User: What is the target, and where does the binder sit on it?

Reply: It is a glutaredoxin domain-containing protein from Blastocystis, possibly just one domain of it. The site spans the start of the chain, neighbouring strands and loops, and one side of a helix.

User: Here is the target sequence: MDYCILLTSNLDSRYLNNVNMLKTYFENRGIPYDEIDGAESKNRKLRDILMKVAVDNGGKAEYPSLFIMRSNRNIQFVGNWHRIQMILDNDCISPEDLKKMPEVYTFGRYFRDIL

And the starting minibinder, 94 residues long: SEEEEVIEEGERLFAEVEALIKEVEDDPDDEELAALIEELKETVRQFQKLDFRLEFEDDEEEKEEMIETLRELVEEIRGIMREIRRALKRSRGS

Predicted starting complex, target first:
């Protein structure tokens, strides 16, 4: 089964409100996710692996970062905050307009395999 | 090892889970089956989340707790699968 991984830090307040809104959005949409707190010492190896995936796939080693764990254990990087924000903004586009924009990323299009 | 054994058992179960979900997909109006399938999917995700975290855990006492939880999840998955199979028999009038 696919699920999202949300890599956050309880010591990084820059996006705290935005991260809280994203988690509420996932919960309201039924998007399954796991939150990993990169500031926890027990999560150091997890954080380092996920940050490497982000950097190797065009991102930065920053909080928050969003990933999809695929059922074949492949970890897909979605983005750092600015890309997450763009996908959230695109979810405001009507289904009718989206039909004219096949290249636009939305949570509905990007995560439909989870839902 | 105990870790390898529980992980291999989980992987074998995932193949059975996917086959069972596929078998049920053709009955979209059965609310009992739909609810059981969602419970099965959620329990499998719990196993997958813990399996991933276990790979990077260094504390042997914590690893032992995680392995025991994985065993419990295997039994829970088996239990839900049995419930789905029973519900399929009832749906078919047998």
């Amino acid at each position: 089964m696919d699920y999202c991984i949300l890599l956050t830090s309880n010591l990084d307040s820059r996006y705290l409100n935005n991260v809280n809104m994203l988690k509420t959005y996932f919960e309201n949409r039924g998007i399954p996710y796991d939150e990993i707190d990169g500031a926890e010492s027990k999560n150091r190896k997890l954080r380092d692996i996920l940050m490497k995936v982000a950097v190797d796939n065009g991102g930065k080693a920053e909080y928050p970062s969003l990933f999809i764990m695929r059922s074949n254990r492949n970890i897909q990087f979605v983005g750092n905050w600015h890309r997450i924000q763009m996908i959230l903004d695109n979810d405001c586009i009507s289904p009718e307009d989206l039909k004219k924009m096949p290249e636009v990323y939305t949570f509905g299009r990007y995560f439909r395999d989870i839902l | 090892s105990e870790e390898e054994e529980v992980i291999e058992e989980g992987e074998r179960l995932f193949a059975e889970v996917e086959a069972l979900i596929k078998e049920v997909e053709d009955d979209p109006d059965d609310e009992e089956l739909a609810a059981l399938i969602e419970e099965l999917k959620e329990t499998v995700r719990q196993f997958q989340k813990l399996d991933f975290r276990l790979e990077f855990e260094d504390d042997e006492e914590e690893k032992e707790e995680m392995i025991e939880t994985l065993r419990e999840l295997v039994e829970e998955i088996r239990g839900i699968m049995r419930e789905i199979r029973r519900a399929l028999k009832r749906s078919r009038g047998s």

How do they meet?

Reply: Every structure and outcome here is a prediction, with no binding measurement behind it. The binder mainly uses its second helix. Its R45, Q48 and K49 lie along the target's first residues and the stretch from P32 to D34, while its F52 and F56 touch hydrophobic side chains, including the target's L46. Salt bridges join binder D51 and E55 to target R73, binder R53 to target D34, and binder D58 to target K45. Each mutant is compared with the template, meaning the best design so far.

User: Does E18D+D51E+E55Q+F56L weaken the interaction?

Reply: Yes, it is predicted to weaken it. Binder E51 keeps the salt bridge to target R73, but neutral Q55 loses its own. The smaller L56 still touches target L46 and I49 but no longer K45, and binder F52 loses target I5. D18 only grazes target M1, as before. The losses may add up, though no single replacement can be blamed.

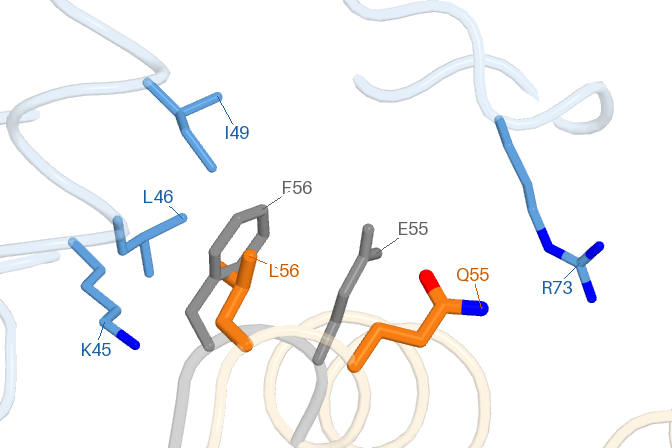
F56L and E55Q near target K45, L46, I49 and R73, with old side chains gray, new ones orange and target residues blue. Here and below, any dashes link polar atoms that lie close in one sampled model; only those that persist from model to model count as bonds in the text.

User: Characterise the binding outcome of D51F+R53L+E55I.

Reply: Predicted binding is about unchanged, so the template stays. All three positions lose their salt bridges, and the binder settles differently. Its F51 and I55 lie against target R73, with a backbone hydrogen bond from F51, and its L53 meets target L46. Nonpolar contact may make up for the lost charge pairs.

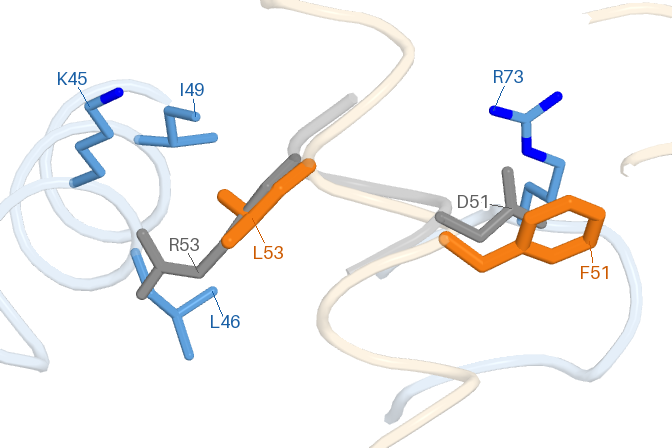
R53L and D51F near target K45, L46, I49 and R73, with the old binder overlaid on the new pose.

User: Does binding survive K49P+D51E+E55K intact?

Reply: Yes, essentially intact in the model, though without a gain to carry forward. Binder P49 still touches target Y3 and D34 but loses the hydrogen bond to the Y33 backbone. K55 puts a positive charge near target R73, while E51 keeps its bridge there. Proline usually strains a helix, so the tolerance is surprising. New contacts from binder E11 and Q48 may compensate.

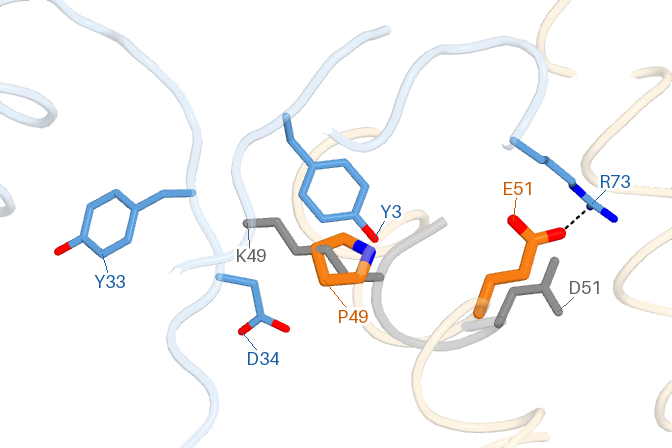
K49P and D51E beside target Y3, Y33, D34 and R73.

User: Is D51E+R53E+E55W+D58S bad news for binding?

Reply: Yes, predicted binding is far worse. Binder E53 gives up the bridge to target D34, S58 lets go of target K45, and W55 merely rests against target R73. The binder repositions, and E51's surviving bridge apparently cannot offset the losses.

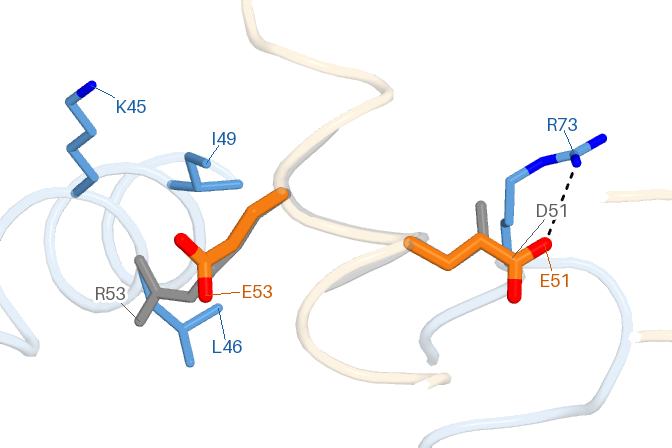
R53E and D51E near target K45, L46, I49 and R73, with the old binder overlaid on the new pose.

User: Would R45A+K49R+E55R be preferred over the template?

Reply: No, the template is predicted to bind far better, and the mutant has no reliable placement. Alanine cannot reproduce binder R45's reach across target M1 and P32 or its hydrogen bond to the D2 backbone. R49 alters a neighbouring contact, and R55 reverses a charge facing target R73. Any of these could contribute.

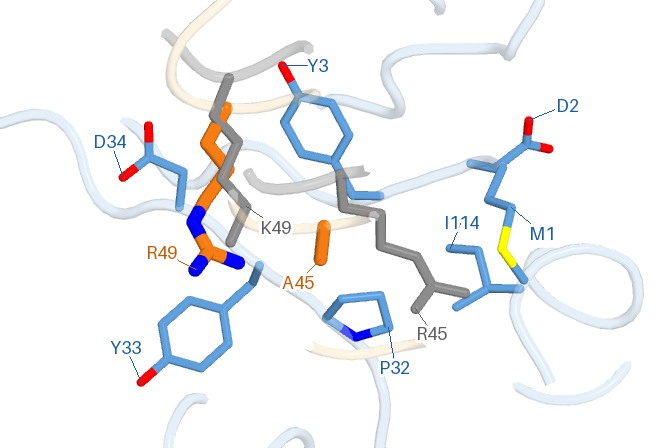
K49R and R45A with target M1, D2, Y3, P32, Y33 and D34.

User: Does R45D+Q48T+K49I weaken the interaction?

Reply: Yes, severely in the prediction, which again finds no convincing arrangement. The original binder residues hydrogen-bond to the target backbone at D2, M1 and Y33, respectively. Shorter side chains probably cannot reach, and threonine and isoleucine suit a helix less well.

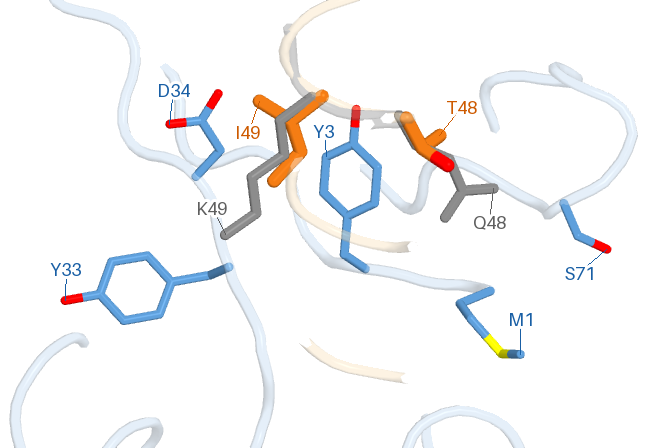
K49I and Q48T near target M1, Y3, Y33, D34 and S71, with the mutant overlaid on the earlier pose.

User: Characterise the outcome of E18Y+R45Q+R53Q.

Reply: Predicted binding is greatly impaired, with no trustworthy complex to inspect. Binder position 18 was peripheral, but both arginines made polar contacts, and glutamine cannot form R53's bridge to target D34. Every mutant so far lacking binder R45 has lost a defined position, which suggests an anchoring role.

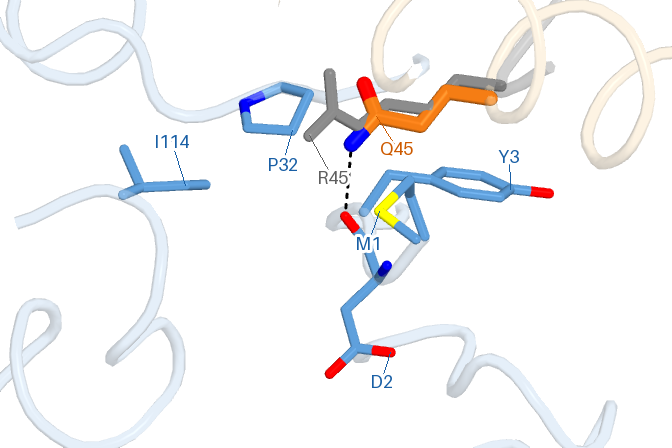
R45Q with target M1, D2, Y3, P32 and I114.

User: Does binding survive E38Y+D51E+F56V+E68A intact?

Reply: Yes, and it is predicted to improve, making this the new template. The longer binder E51 lies along target R73 as well as bridging to it. V56 keeps target K45 and L46 but gives up I49, and binder R45 and Q48 both gain target Y3. Binder positions 38 and 68 make no lasting contact. The helix may seat better, but D51E also appeared in unimproved mutants, so the credit belongs to the set.

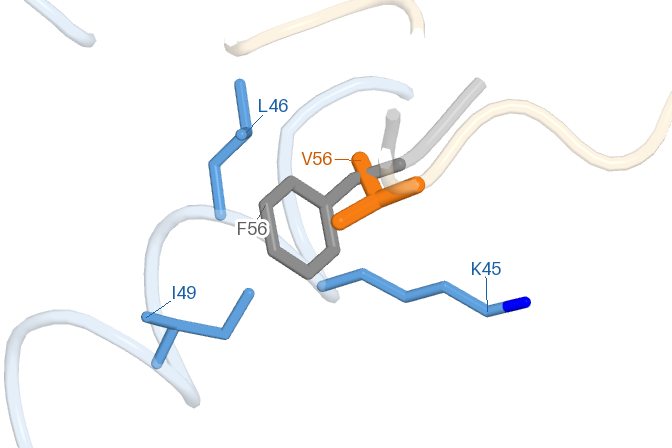
F56V beside target K45, L46 and I49.

User: Is I21M+K49R+D58E bad news?

Reply: Yes, predicted binding falls. Binder M21 has less contact with target M1 than isoleucine had. R49 stays against target Y3 and D34 but loses the Y33 backbone bond, while E58 retains the bridge to target K45. P49 lost that same bond without an overall cost, so it is at most a partial explanation.

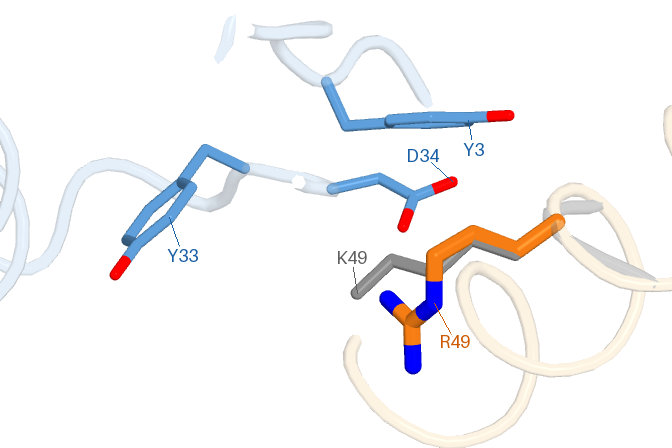
K49R beside target Y3, Y33 and D34.

User: Would E18Q+E51M+F52A be preferred over the template?

Reply: No, the template is far ahead in predicted binding. Binder F52 fills a hydrophobic patch formed by target I5, I36, L46, L50, M69 and I75, whereas alanine only brushes Y3 and M69. Vacating that patch is probably the main cost, although M51 also loses the bridge to target R73 and Q18 loses its faint contacts.

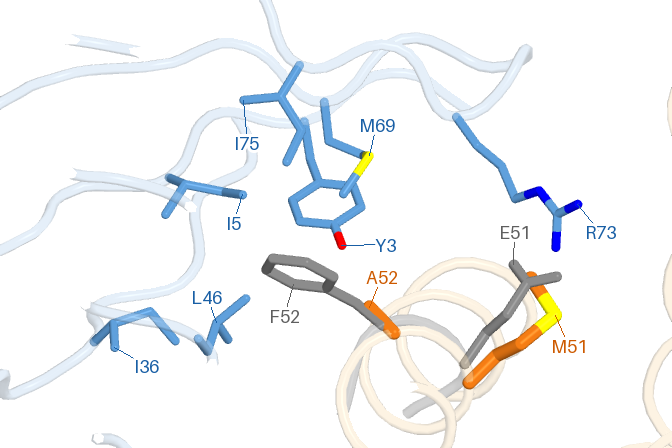
F52A and E51M among target I5, I36, L46, M69, R73 and I75.

User: Does R45M+F52Q+R53K weaken the interaction?

Reply: Yes, drastically in the model, which cannot place the binder with confidence. Methionine lacks the side-chain donors that binder R45 offers the target backbone, and Q52 brings a polar amide in place of the ring that fills the hydrophobic patch. K53 keeps its charge, but its effect cannot be separated out.

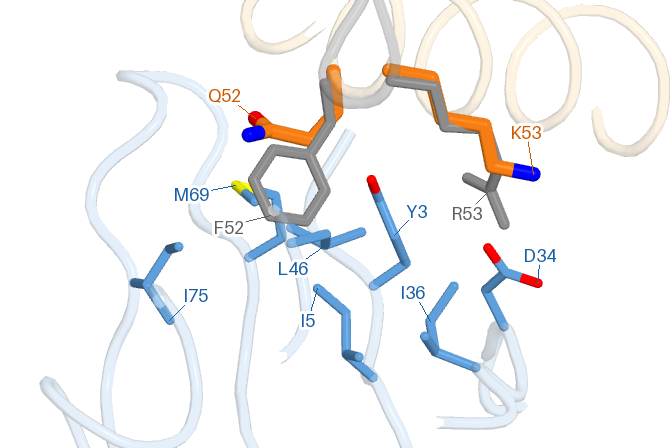
F52Q and R53K with target I5, D34, I36, L46, M69 and I75.

User: Characterise the outcome of E51Q+R53L+E55K.

Reply: Computed binding is heavily impaired. Both binder bridges to target R73 go, as does R53's to target D34. In the altered pose, binder K55 hydrogen-bonds to target N74 and the R73 backbone, and K49 takes over D34, but R45 loses target M1, D2 and P32. R53L was tolerated alongside hydrophobic residues at 51 and 55, so the combination seems to matter.

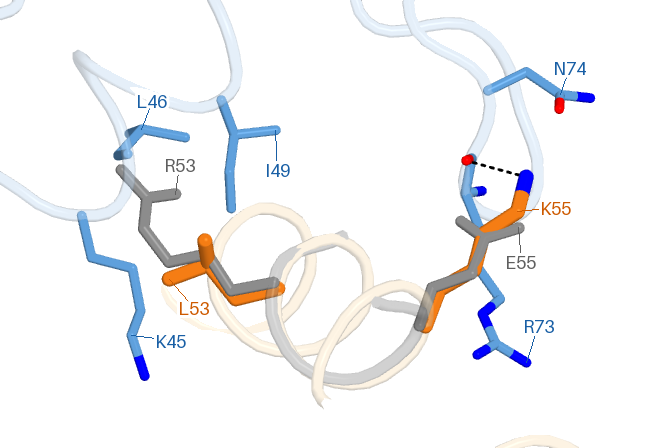
R53L and E55K near target K45, L46, I49, R73 and N74, with the old binder overlaid on the new pose.

User: Does binding survive E11D+F14I+Q48M intact?

Reply: Yes, and predicted binding improves, so this becomes the template. Binder M48 gives up glutamine's contacts with target M1 and lies against Y3 and S71. The binder's first helix also joins in: D11 bridges to target R73, I14 skims M1 and S71, V17 touches M1, and E18 hydrogen-bonds to S71. The broader footprint plausibly explains the gain.

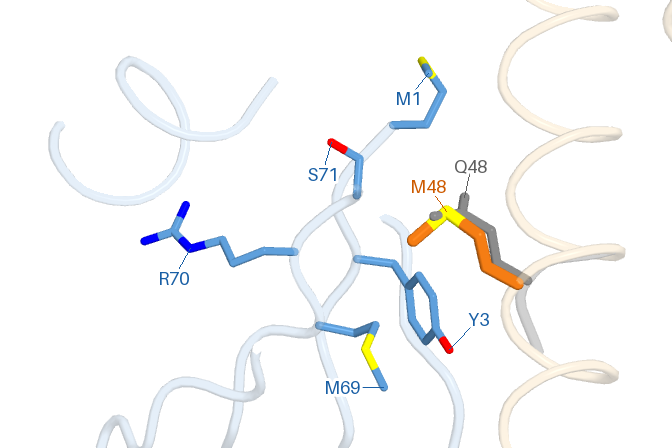
Q48M among target M1, Y3, M69, R70 and S71.

User: Is L40V+E55K+M66K bad news?

Reply: No, the prediction is good news, and this mutant is the next template. Binder K55 loses the bridge to target R73 and hardly contacts it, while positions 40 and 66 stay off the interface. The contacts do not explain the improvement. With binder D11 and E51 both pairing with R73, another acid may simply be dispensable.

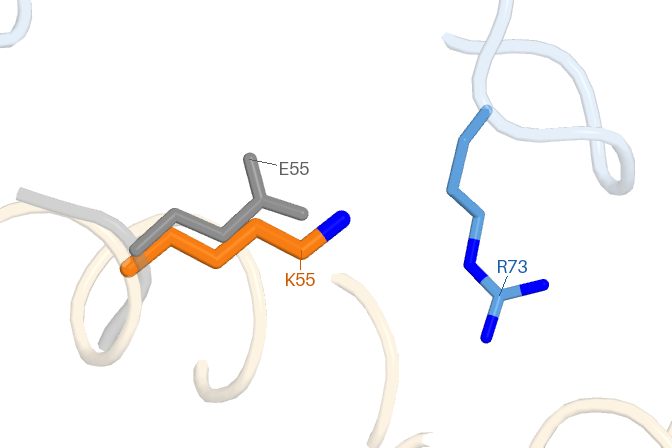
E55K beside target R73.

User: Would R45W+E51W+F52E be preferred over the template?

Reply: No, the template is predicted to bind much better. Binder W45 preserves arginine's contacts, but W51 touches target R73 without a salt bridge, and E52 retains only target M69 from the hydrophobic patch. A charge on that greasy surface is the likeliest problem.

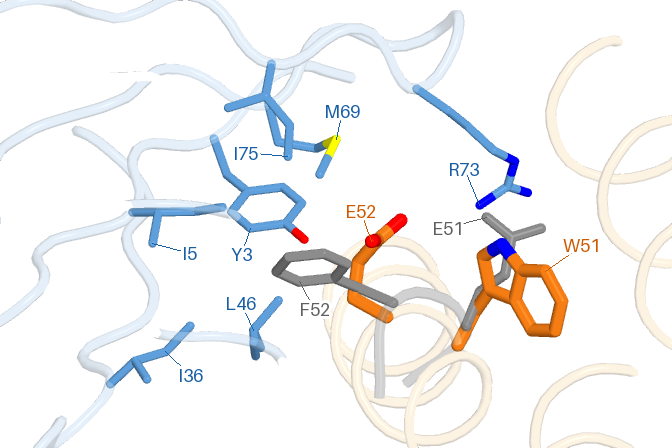
F52E and E51W among target I5, I36, L46, M69, R73 and I75.

User: Does I21V+F47Y+K49N+D58W weaken the interaction?

Reply: Yes, it is modelled as weaker. Binder W58 loses the bridge to target K45, V21 slips away from target M1, and Y47 remains marginal. N49 trades the bond to target Y33 for a backbone bond to Y3. Binder F52 also loses target I36 and I49, so poorer packing may compound the missing charge pair.

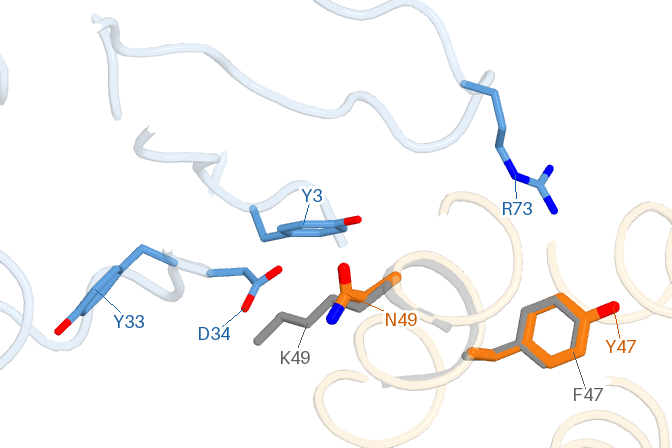
K49N and F47Y near target Y3, Y33, D34 and R73.

User: Characterise the outcome of D11Y+E18L+I21W+R53K.

Reply: Predicted binding is sharply impaired. Binder Y11 loses the bridge to target R73 and L18 the hydrogen bond to S71. W21 adds contact with target M1 and L115, and K53 keeps the D34 bridge. Bulk on the first helix may disturb the second, since binder R45 loses target Y3 and F52 loses I36.

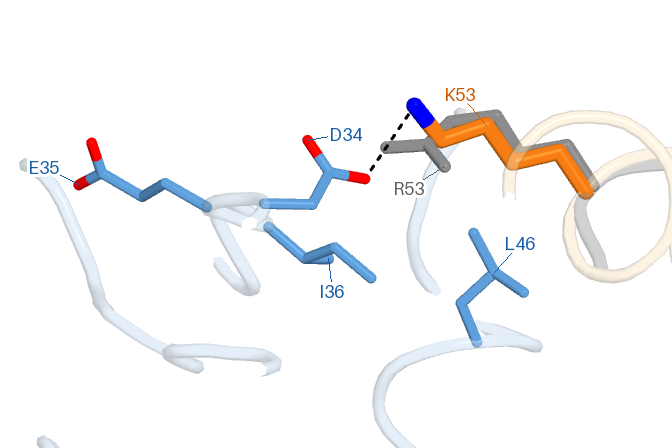
R53K beside target D34, E35, I36 and L46.

User: Does binding survive F47E+M48F+V56M+D58V intact?

Reply: No, it is predicted to weaken greatly. Binder F48 touches more of the target, adding M69 and R73, and M56 swaps target K45 for I49. However, V58 cannot bridge to K45, E47 makes no stable contact, and binder R45 and E18 lose their hydrogen bonds to target D2 and S71. The added contact apparently does not repay those losses.

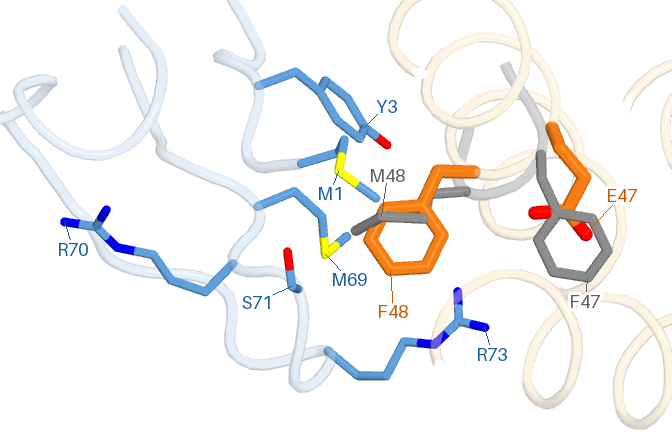
M48F and F47E near target Y3, M69, S71 and R73.

User: Which design is best overall?

Reply: The template combining E38Y+D51E+F56V+E68A, E11D+F14I+Q48M and L40V+E55K+M66K. It has a confidently modelled interface and is predicted to bind far better than the start.

Its sequence is: SEEEEVIEEGDRLIAEVEALIKEVEDDPDDEELAALIYEVKETVRQFMKLEFRLKVEDDEEEKEEKIATLRELVEEIRGIMREIRRALKRSRGS

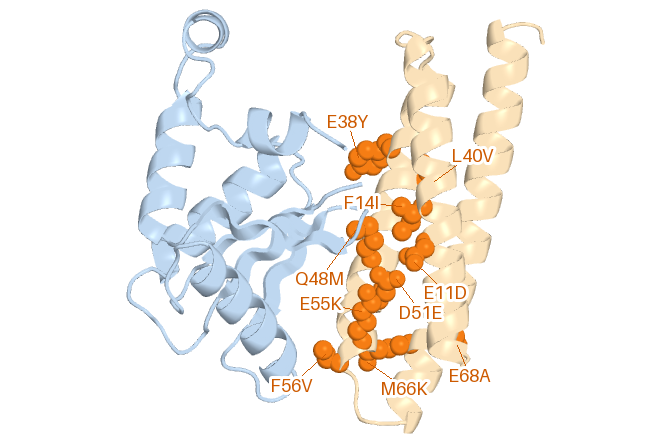
The final complex, with the target pale blue, the binder pale orange and side chains that differ from the start as orange spheres.

User: What does this target want from a binder?

Reply: The predictions favor phenylalanine at binder position 52, filling the target's hydrophobic patch, and arginine at 45, lying across target M1, Y3 and P32 and bonding to the D2 backbone. Every mutant replacing either fares far worse, although other replacements always come along.

Around them, the favored binder has complementary charges: D11 and E51 for target R73, R53 for target D34, and D58 for target K45. Its K49 reaches the target's Y33 backbone, E18 bonds to target S71, M48 covers target Y3 and S71, and a compact V56 suffices against target K45 and L46. Binder position 55 need not be acidic.

The predictions argue against small or polar residues at binder position 52, shortening R45, removing the acid at 58, or trading the first helix's polar contacts for bulk. Dropping several salt bridges together is risky, and is tolerated here only when hydrophobic residues take their places.